User: The target is liver-type fatty acid-binding protein.

Target sequence: MSYTGKYEVETQENYDAFLKTIGIPDETIEKGRNFKLVTEVVQNGNDFTWNQIYPGHTVTNKFTIGQESEMETVSGKKFKTTVRLENGKLVVNFENYQHTTEIVDGKLVETSVAGGVTLKKTSKRLA

Starting minibinder: GDFEFLKRTDDGTYLVRYDNHVFTISKNGKKYSVSYADDDYDADTINESYFDPSDEAFALLFALADNAEDEDELYETLRLIARLYLLVNQ

Predicted starting complex, target first:
């Protein structure tokens, strides 16, 4: 299964709860509810280029499965992690955070778990 | 009561004070970055697994800053960016 593709978010489960747990006010959440989030992935074997394309800014990360890679958050903080492939899923574990990504029926499905809250994003394939 | 807008530099960087810290919120091309003086996060130390559920929140706030219609909206957005950065990087 190749992850290569361009994906646009269509649903986000627990979006409001997730943002509220980190202190974003309801009116701010509502202002941004309809922002289009696009993820572009290029996969060559175990090598990935992962572009998170937000309105007005883009975060690009490159990683190789099973190897420690330098990553960057949306706010510009750098860190190292190892992305693993487990049962077809891309898995990233941090001390207090887990992220998984998989393809389900051609859609990109991302699950982020932190602080007892789960955000689930489902993105339709554009190309 | 803890927020003060200080200046916007010629390159478009915002300097603000929040909770007695001076924050630099800058955009270079299509990329934002946030930092403050006295931040005990060492930018040269990248060995730590970093928990950051805040990426969605920062993405939202950066887009709102880009699209702010007046100074009040801009300043509130900058305040929220600084506040969020302290919450996730302490």

Model: Every structure and binding outcome here is a computed prediction, with no measured affinity behind it.

User: The first candidate makes the binder replacements A59V, F62M and Y85V. Ala59 rests against the target's Tyr54, Phe62 against its His57, Val74 and Ser75, and Tyr85 grazes Ser75. Do they hurt or help predicted binding?

Model: They hurt badly, so the starting design remains the current lead. No reliable bound structure emerges. A branched valine may crowd Tyr54, or methionine may be a poor substitute for the flat ring, but the effects cannot be separated.

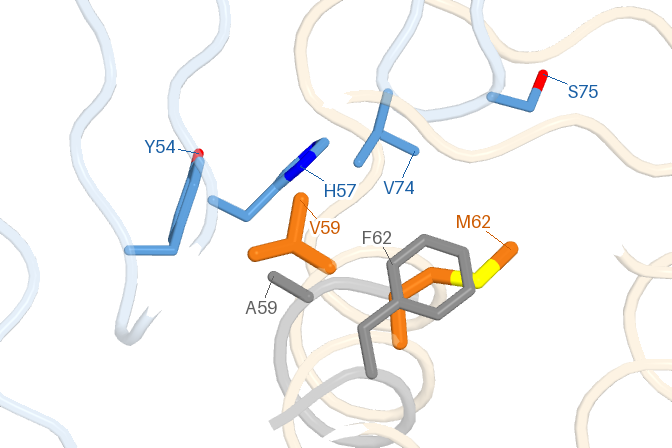
A59V and F62M near the target's Tyr54, His57, Val74 and Ser75, with old side chains gray, new ones orange and target residues blue. Only one of the repeated predictions is pictured each time, with dashes for its possible hydrogen bonds; only those that persist from model to model count as bonds in the text.

User: In K31P with D52Q, Lys31 forms a salt bridge with the target's Glu72, while Asp52 has no steady partner. Is this a stronger or weaker predicted binder than the current lead?

Model: Neither; it is about equivalent and is not kept. Gln52 hydrogen-bonds to the target's Tyr97 and Ser112 and meets Phe18. Pro31 touches Val59 and Glu72 but cannot form the salt bridge, and hydrogen bonds to the target's Gly56 and Thr58 disappear. Gains and losses may cancel.

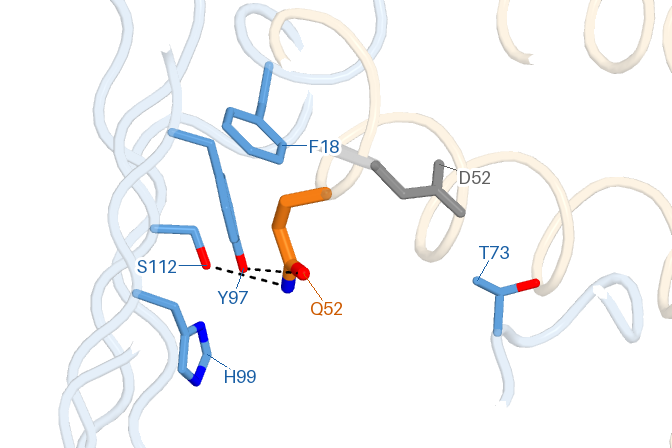
D52Q with the target's Phe18, Thr73, Tyr97, His99 and Ser112.

User: Take N47D with L80A. Asn47 makes no lasting contact, and Leu80, in the binder's second helix, lies against the target's Pro25 and Thr28. Does the modelled association weaken or strengthen?

Model: It weakens greatly. Ala80 only brushes the target's Ile24, Asp47 skims Lys78 and Phe79, and the binder's Leu60 loses Thr28. Shrinking the leucine plausibly leaves a gap against this helical region, though Asp47 may contribute.

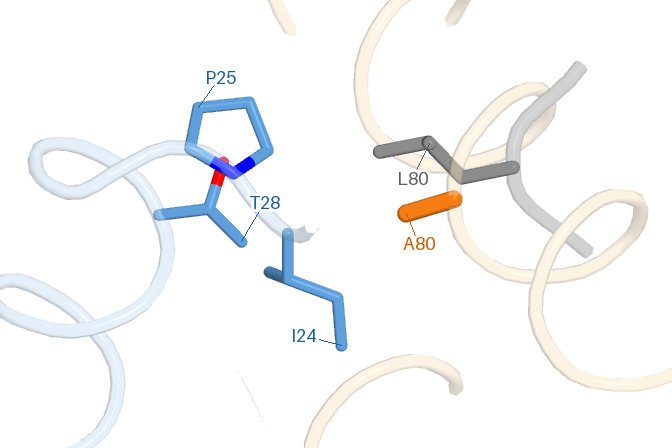
L80A with the target's Ile24, Pro25 and Thr28.

User: What about K30A alone? Lys30, in a binder loop, leans on the target's His57 and pairs backbone to backbone with Thr58. Does it hurt or help in the prediction?

Model: It hurts severely. Ala30 keeps the Thr58 pairing and gains a backbone hydrogen bond to His57, while the binder's Tyr50 loses the target's Phe79. These contacts do not explain so large a drop.

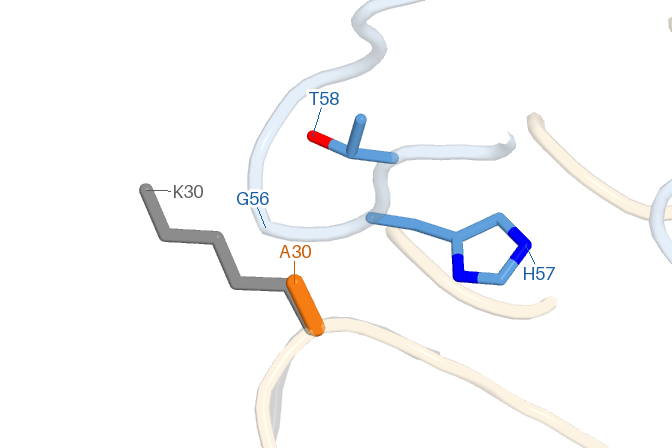
K30A with the target's Gly56, His57 and Thr58.

User: Consider A57Y, L60S and Y85N. Ala57 sits against the target's Ile22 and Ile24, Leu60 against Thr28, Gly32 and Phe35, and Tyr85 just reaches Ser75. Is the expected binding stronger or weaker?

Model: Far weaker, with no credible placement of the binder. Tyrosine may be too large for alanine's space, and serine gives up leucine's hydrophobic surface, but neither is tested alone.

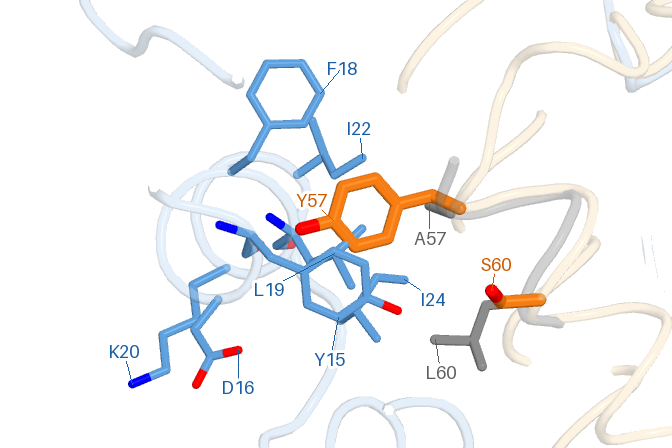
A57Y and L60S laid onto the earlier design's pose, with the target's Tyr15, Phe18, Leu19, Ile22 and Ile24 among the residues drawn.

User: For L64F with D66S, Leu64 contacts the target's Lys31 and Phe35, and Asp66 lightly touches Pro55 and Gly56. Does the pair weaken or strengthen the computed association?

Model: It weakens it. Phe64 keeps both partners and adds Thr28, and Ser66 stays near Gly56. However, the binder's Lys27 loses its hydrogen bond to the Gly56 backbone, and Tyr50 loses Phe79. The bulkier ring may shift the binder's seating.

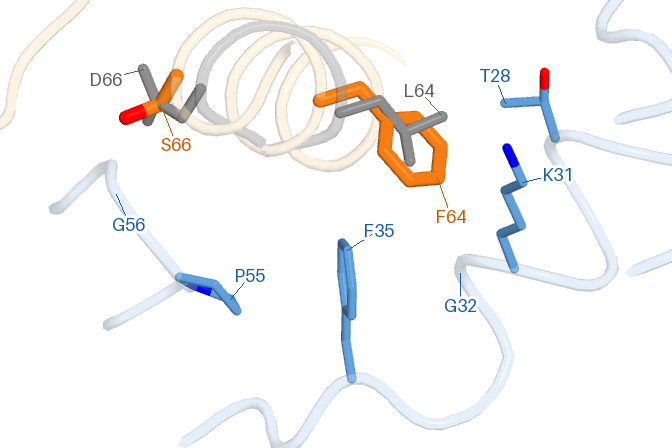
L64F and D66S with the target's Thr28, Lys31, Gly32, Phe35, Pro55 and Gly56.

User: Now S33T, S54A and A63N. Ser33 grazes the target's Ser75, Ser54 grazes Ile22, and Ala63 meets Phe35 and Pro55. Are they predicted to hurt or help?

Model: They help, and this candidate becomes the current lead. Thr33 still skims Ser75, Ala54 brushes Phe18, and Asn63 keeps Phe35. The binder's first helix gains contacts with the target's Tyr15, Phe35 and Leu119, though it loses Ile24. Alanine may steady that helix and threonine its own strand, but no single replacement earns the credit.

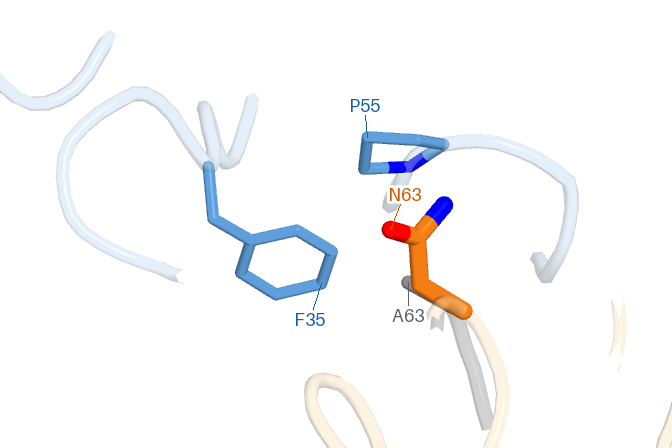
A63N with the target's Phe35 and Pro55.

User: With F51L and N89H, Phe51 currently touches the target's Phe18 and Tyr97, and Asn89 only just reaches Lys77. Is this modelled as a stronger binder or a weaker one?

Model: A stronger one, so both carry forward. Leu51 nestles among the target's Phe79, Phe94 and Tyr97, and His89 lies against Lys77. The binder's Ile46 also picks up Phe79. A flexible aliphatic side chain may fit this aromatic cluster better than another ring, although the histidine could share the gain.

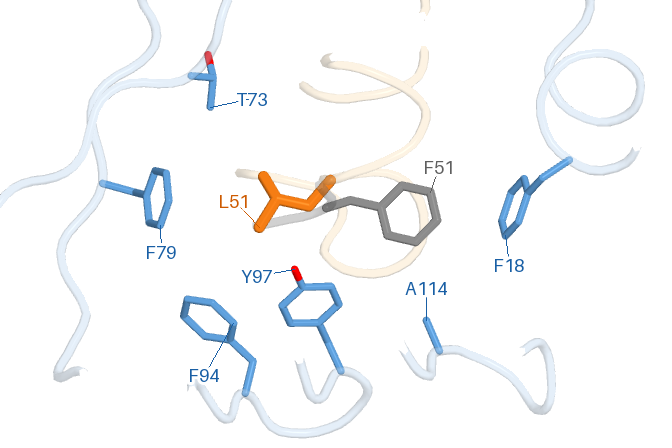
F51L with the target's Phe18, Thr73, Phe79, Phe94, Tyr97 and Ala114.

User: In T33R with E56L, Thr33 skims the target's Ser75, while Glu56 touches Tyr15 and forms a salt bridge with Lys121. Does the predicted association weaken or strengthen?

Model: It weakens sharply, and no dependable complex is found. Leucine would leave Lys121 without its charge partner, and arginine adds bulk near Ser75; either could be responsible.

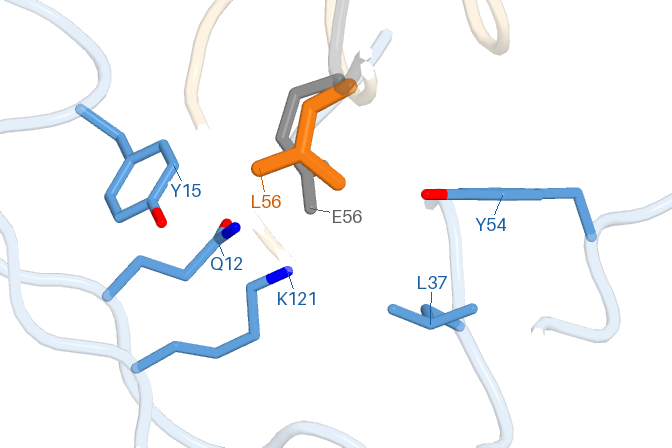
E56L laid onto the earlier design's pose, with the target's Gln12, Tyr15, Leu37, Tyr54 and Lys121.

User: L64D replaces a leucine that now rests on the target's Thr28 and Lys31. Does it hurt or help computed binding?

Model: It hurts. Asp64 forms a salt bridge with that lysine but gives up leucine's packing, and the binder loses hydrogen bonds to the target's Gly56, Thr58 and Lys77. The ion pair apparently cannot repay the loss of a well-fitted hydrophobic side chain.

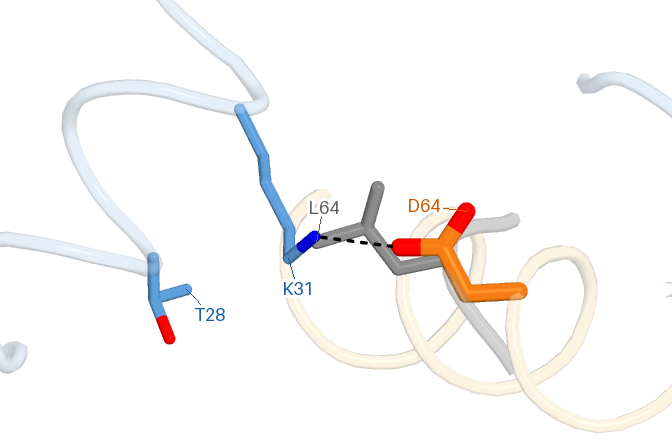
L64D with the target's Thr28 and Lys31.

User: Take K30N, E56N and N63S. Lys30 contacts the target's His57 and Thr58, Glu56 its Tyr15 and Lys121, and Asn63 its Phe35. Is the candidate expected to bind more strongly or more weakly?

Model: More weakly. Asn30 and Ser63 keep their predecessors' partners, but Asn56 retains only Tyr15. The binder's Asp52 also trades hydrogen bonds with the target's Tyr97 and His99 for one with Tyr15. The missing Lys121 salt bridge is the likeliest cause.

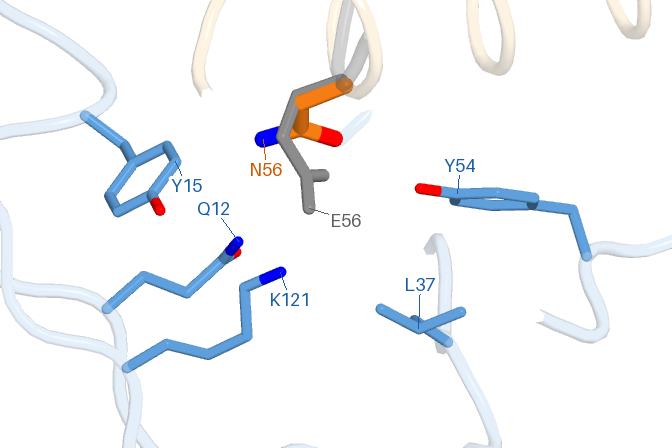
E56N with the target's Gln12, Tyr15, Leu37, Tyr54 and Lys121.

User: What of K30D, T45K and Y75R? Lys30 meets the target's His57 and Thr58, Thr45 brushes Lys77, and Tyr75 has no steady partner. Do they weaken or strengthen the modelled association?

Model: They do neither, and the current lead stays. Asp30 preserves the backbone pairing with Thr58, though the His57 contact and the binder's hydrogen bond to Gly56 go. Lys45 and Arg75 make no lasting contact. Position 30 evidently need not be positive.

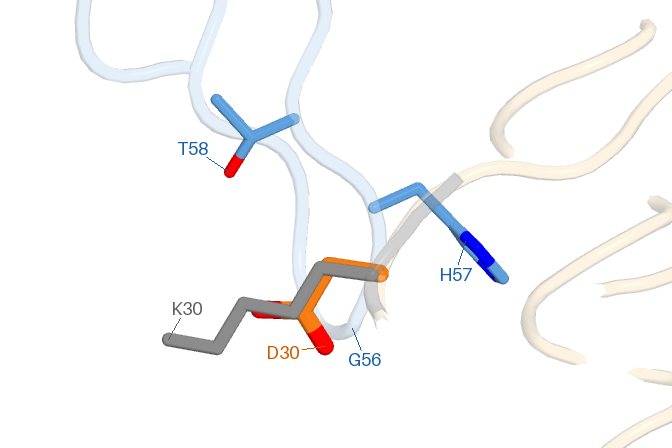
K30D with the target's Gly56, His57 and Thr58.

User: In E56T with F58Y, Glu56 engages the target's Tyr15 and Lys121, and Phe58 covers Val74 and Ser75. Is the pair predicted to hurt or help?

Model: It hurts. Tyr58 keeps the same partners, while Thr56 holds only Tyr15. The binder's Asp52 takes over the Lys121 salt bridge but abandons Tyr97. This again suggests that a long acidic side chain belongs at 56, though the tyrosine hydroxyl could also cost something.

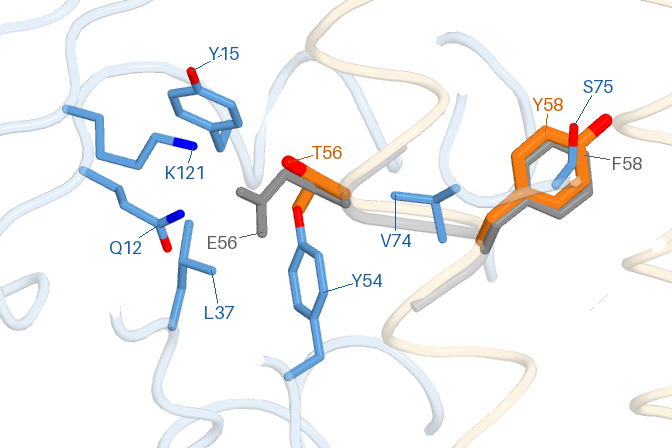
E56T and F58Y with the target's Gln12, Tyr15, Leu37, Tyr54, Val74, Ser75 and Lys121.

User: Consider L51F, L60Q and N63D. Leu51 sits among the target's Phe79, Phe94 and Tyr97, Leu60 touches Thr28, and Asn63 touches Phe35. Is this a stronger or weaker predicted binder?

Model: A much weaker one, lacking any trustworthy bound arrangement. Earlier leads accommodate Phe51, so suspicion falls more on the polar glutamine at 60 or the new charge beside Phe35.

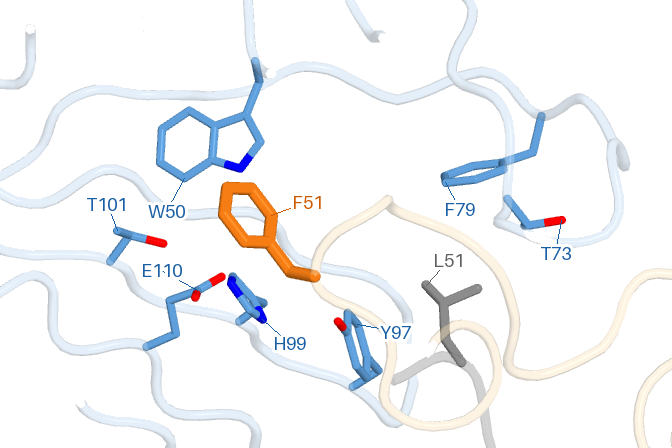
L51F laid onto the earlier design's pose, with the target's Trp50, Thr73, Phe79, Tyr97, His99, Thr101 and Glu110.

User: Y50L changes a first-helix tyrosine that lies against the target's Phe18 and Ile22. Does it weaken or strengthen the computed association?

Model: It strengthens it, giving a new current lead. Leu50 touches only Phe18, but the binder's Glu56 gains a salt bridge with the target's Arg33, and Leu60 shifts from Thr28 to Arg33. The smaller side chain may let the helix settle differently.

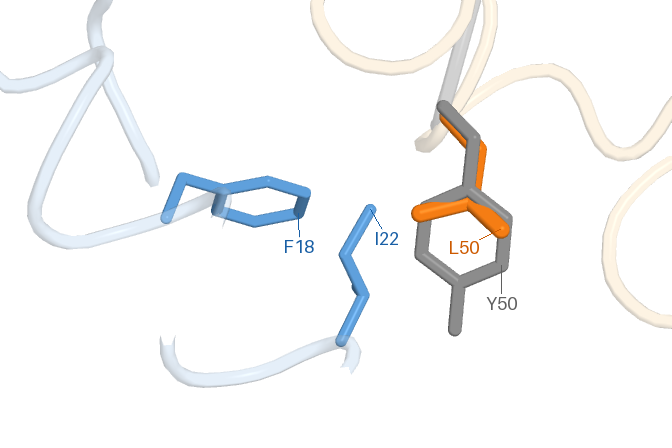
Y50L with the target's Phe18 and Ile22.

User: In K30N with L84V, Lys30 now only pairs with the target's Thr58 backbone, and Leu84 grazes Ile22. Do they hurt or help in the prediction?

Model: They help, and both join the current lead. Asn30 keeps the backbone pairing, while Val84 makes fuller contact with Ile22. The binder's Pro53 gains the target's Ile22 and Ala114, though Leu50 loses Phe18. The compact valine may allow a closer approach, but its effect is not isolated.

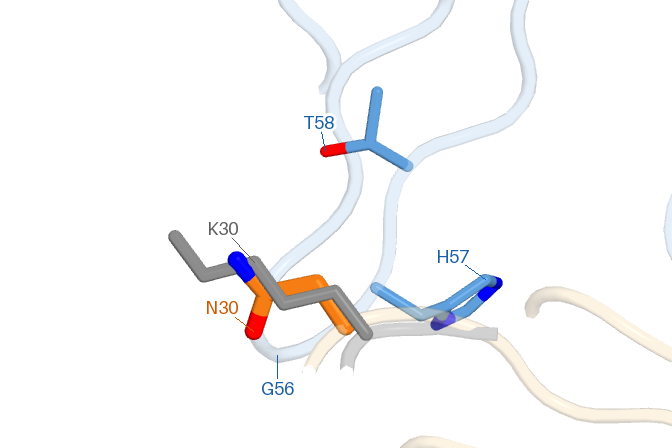
K30N with the target's Gly56, His57 and Thr58.

User: For E48V with E73Q, Glu48 touches the target's Phe94, and Glu73 forms a salt bridge with its Lys31. Is the expected binding stronger or weaker?

Model: Neither; it is roughly equivalent, and the pair is dropped. Val48 touches Phe94 and Asn96, while Gln73 only brushes Lys31. A new salt bridge between the binder's Asp44 and the target's Lys77 may offset the lost one.

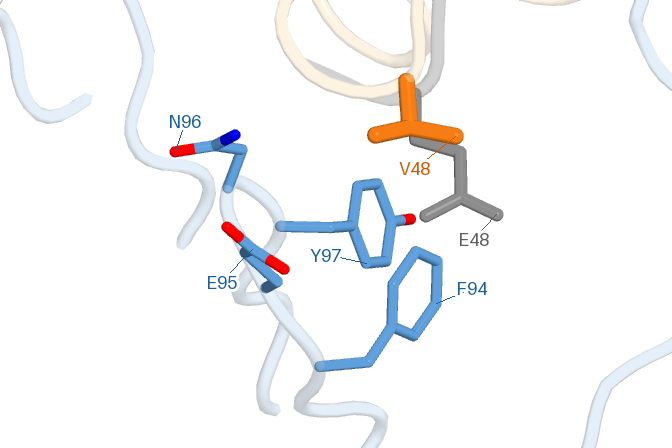
E48V with the target's Phe94, Glu95, Asn96 and Tyr97.

User: With A59M and R83T, Ala59 sits against the target's Phe35 and Tyr54, and Arg83 hydrogen-bonds to the Ile22 backbone. Does the predicted association weaken or strengthen?

Model: It weakens. Met59 reaches the target's Leu37, Gln52, Tyr54 and Val74, but Thr83 has no steady partner, and the binder's Leu51, Asp52 and Pro53 each lose a contact. Methionine may displace the helix, or the lost hydrogen bond may outweigh the added packing.

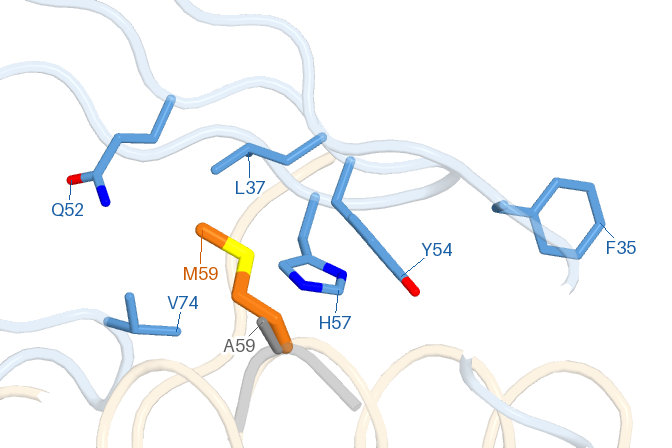
A59M with the target's Phe35, Leu37, Gln52, Tyr54, His57 and Val74.

User: Which design is best overall, and what does this target want?

Model: The best carries K30N, S33T, Y50L, F51L, S54A, A63N, L84V and N89H. It is predicted to bind far better than the start, with a confidently modelled interface.

Final sequence: GDFEFLKRTDDGTYLVRYDNHVFTISKNGNKYTVSYADDDYDADTINESLLDPADEAFALLFNLADNAEDEDELYETLRLIARVYLLVHQ

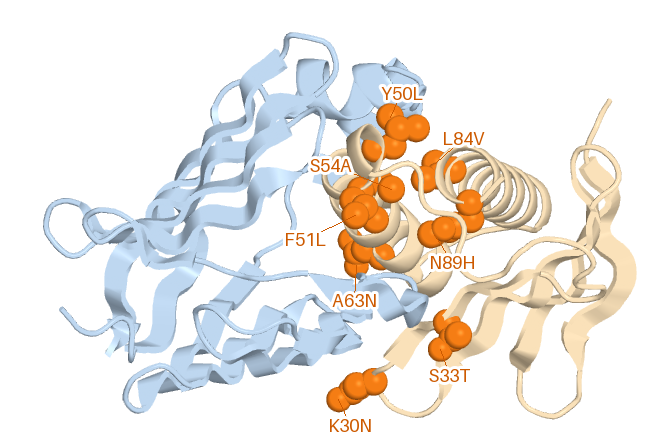
The final complex, with the target pale blue, the binder pale orange and side chains that differ from the start as orange spheres.

The predictions favor a first helix with moderately sized hydrophobic side chains: leucine at 50, Leu51 by the target's Phe79 and Phe94, and Leu60 and Leu64 along its helix from Thr28 to Phe35. Small alanines remain at 57 and 59, while Phe58 and Phe62 cover the target's Val74 and Ser75. Three binder acids supply polar anchors: Glu56 to Lys121, Asp52 to His99 and Ser112, and Asp55 to the Val74 backbone.

On the second helix, Leu80, Arg83 and Val84 hold the target's stretch from Ile22 to Thr28. Binder residues 30 and 34 pair by backbone with the target's Thr58 and Ser75, and position 30 accepts lysine, asparagine or aspartate.

The predictions argue against alanine at 30 and aspartate at 64. With less certainty, because other replacements accompany them, they also disfavor losing the acid at 56, enlarging 57, 59 or 64, making 60 polar, and shortening 80 or 83.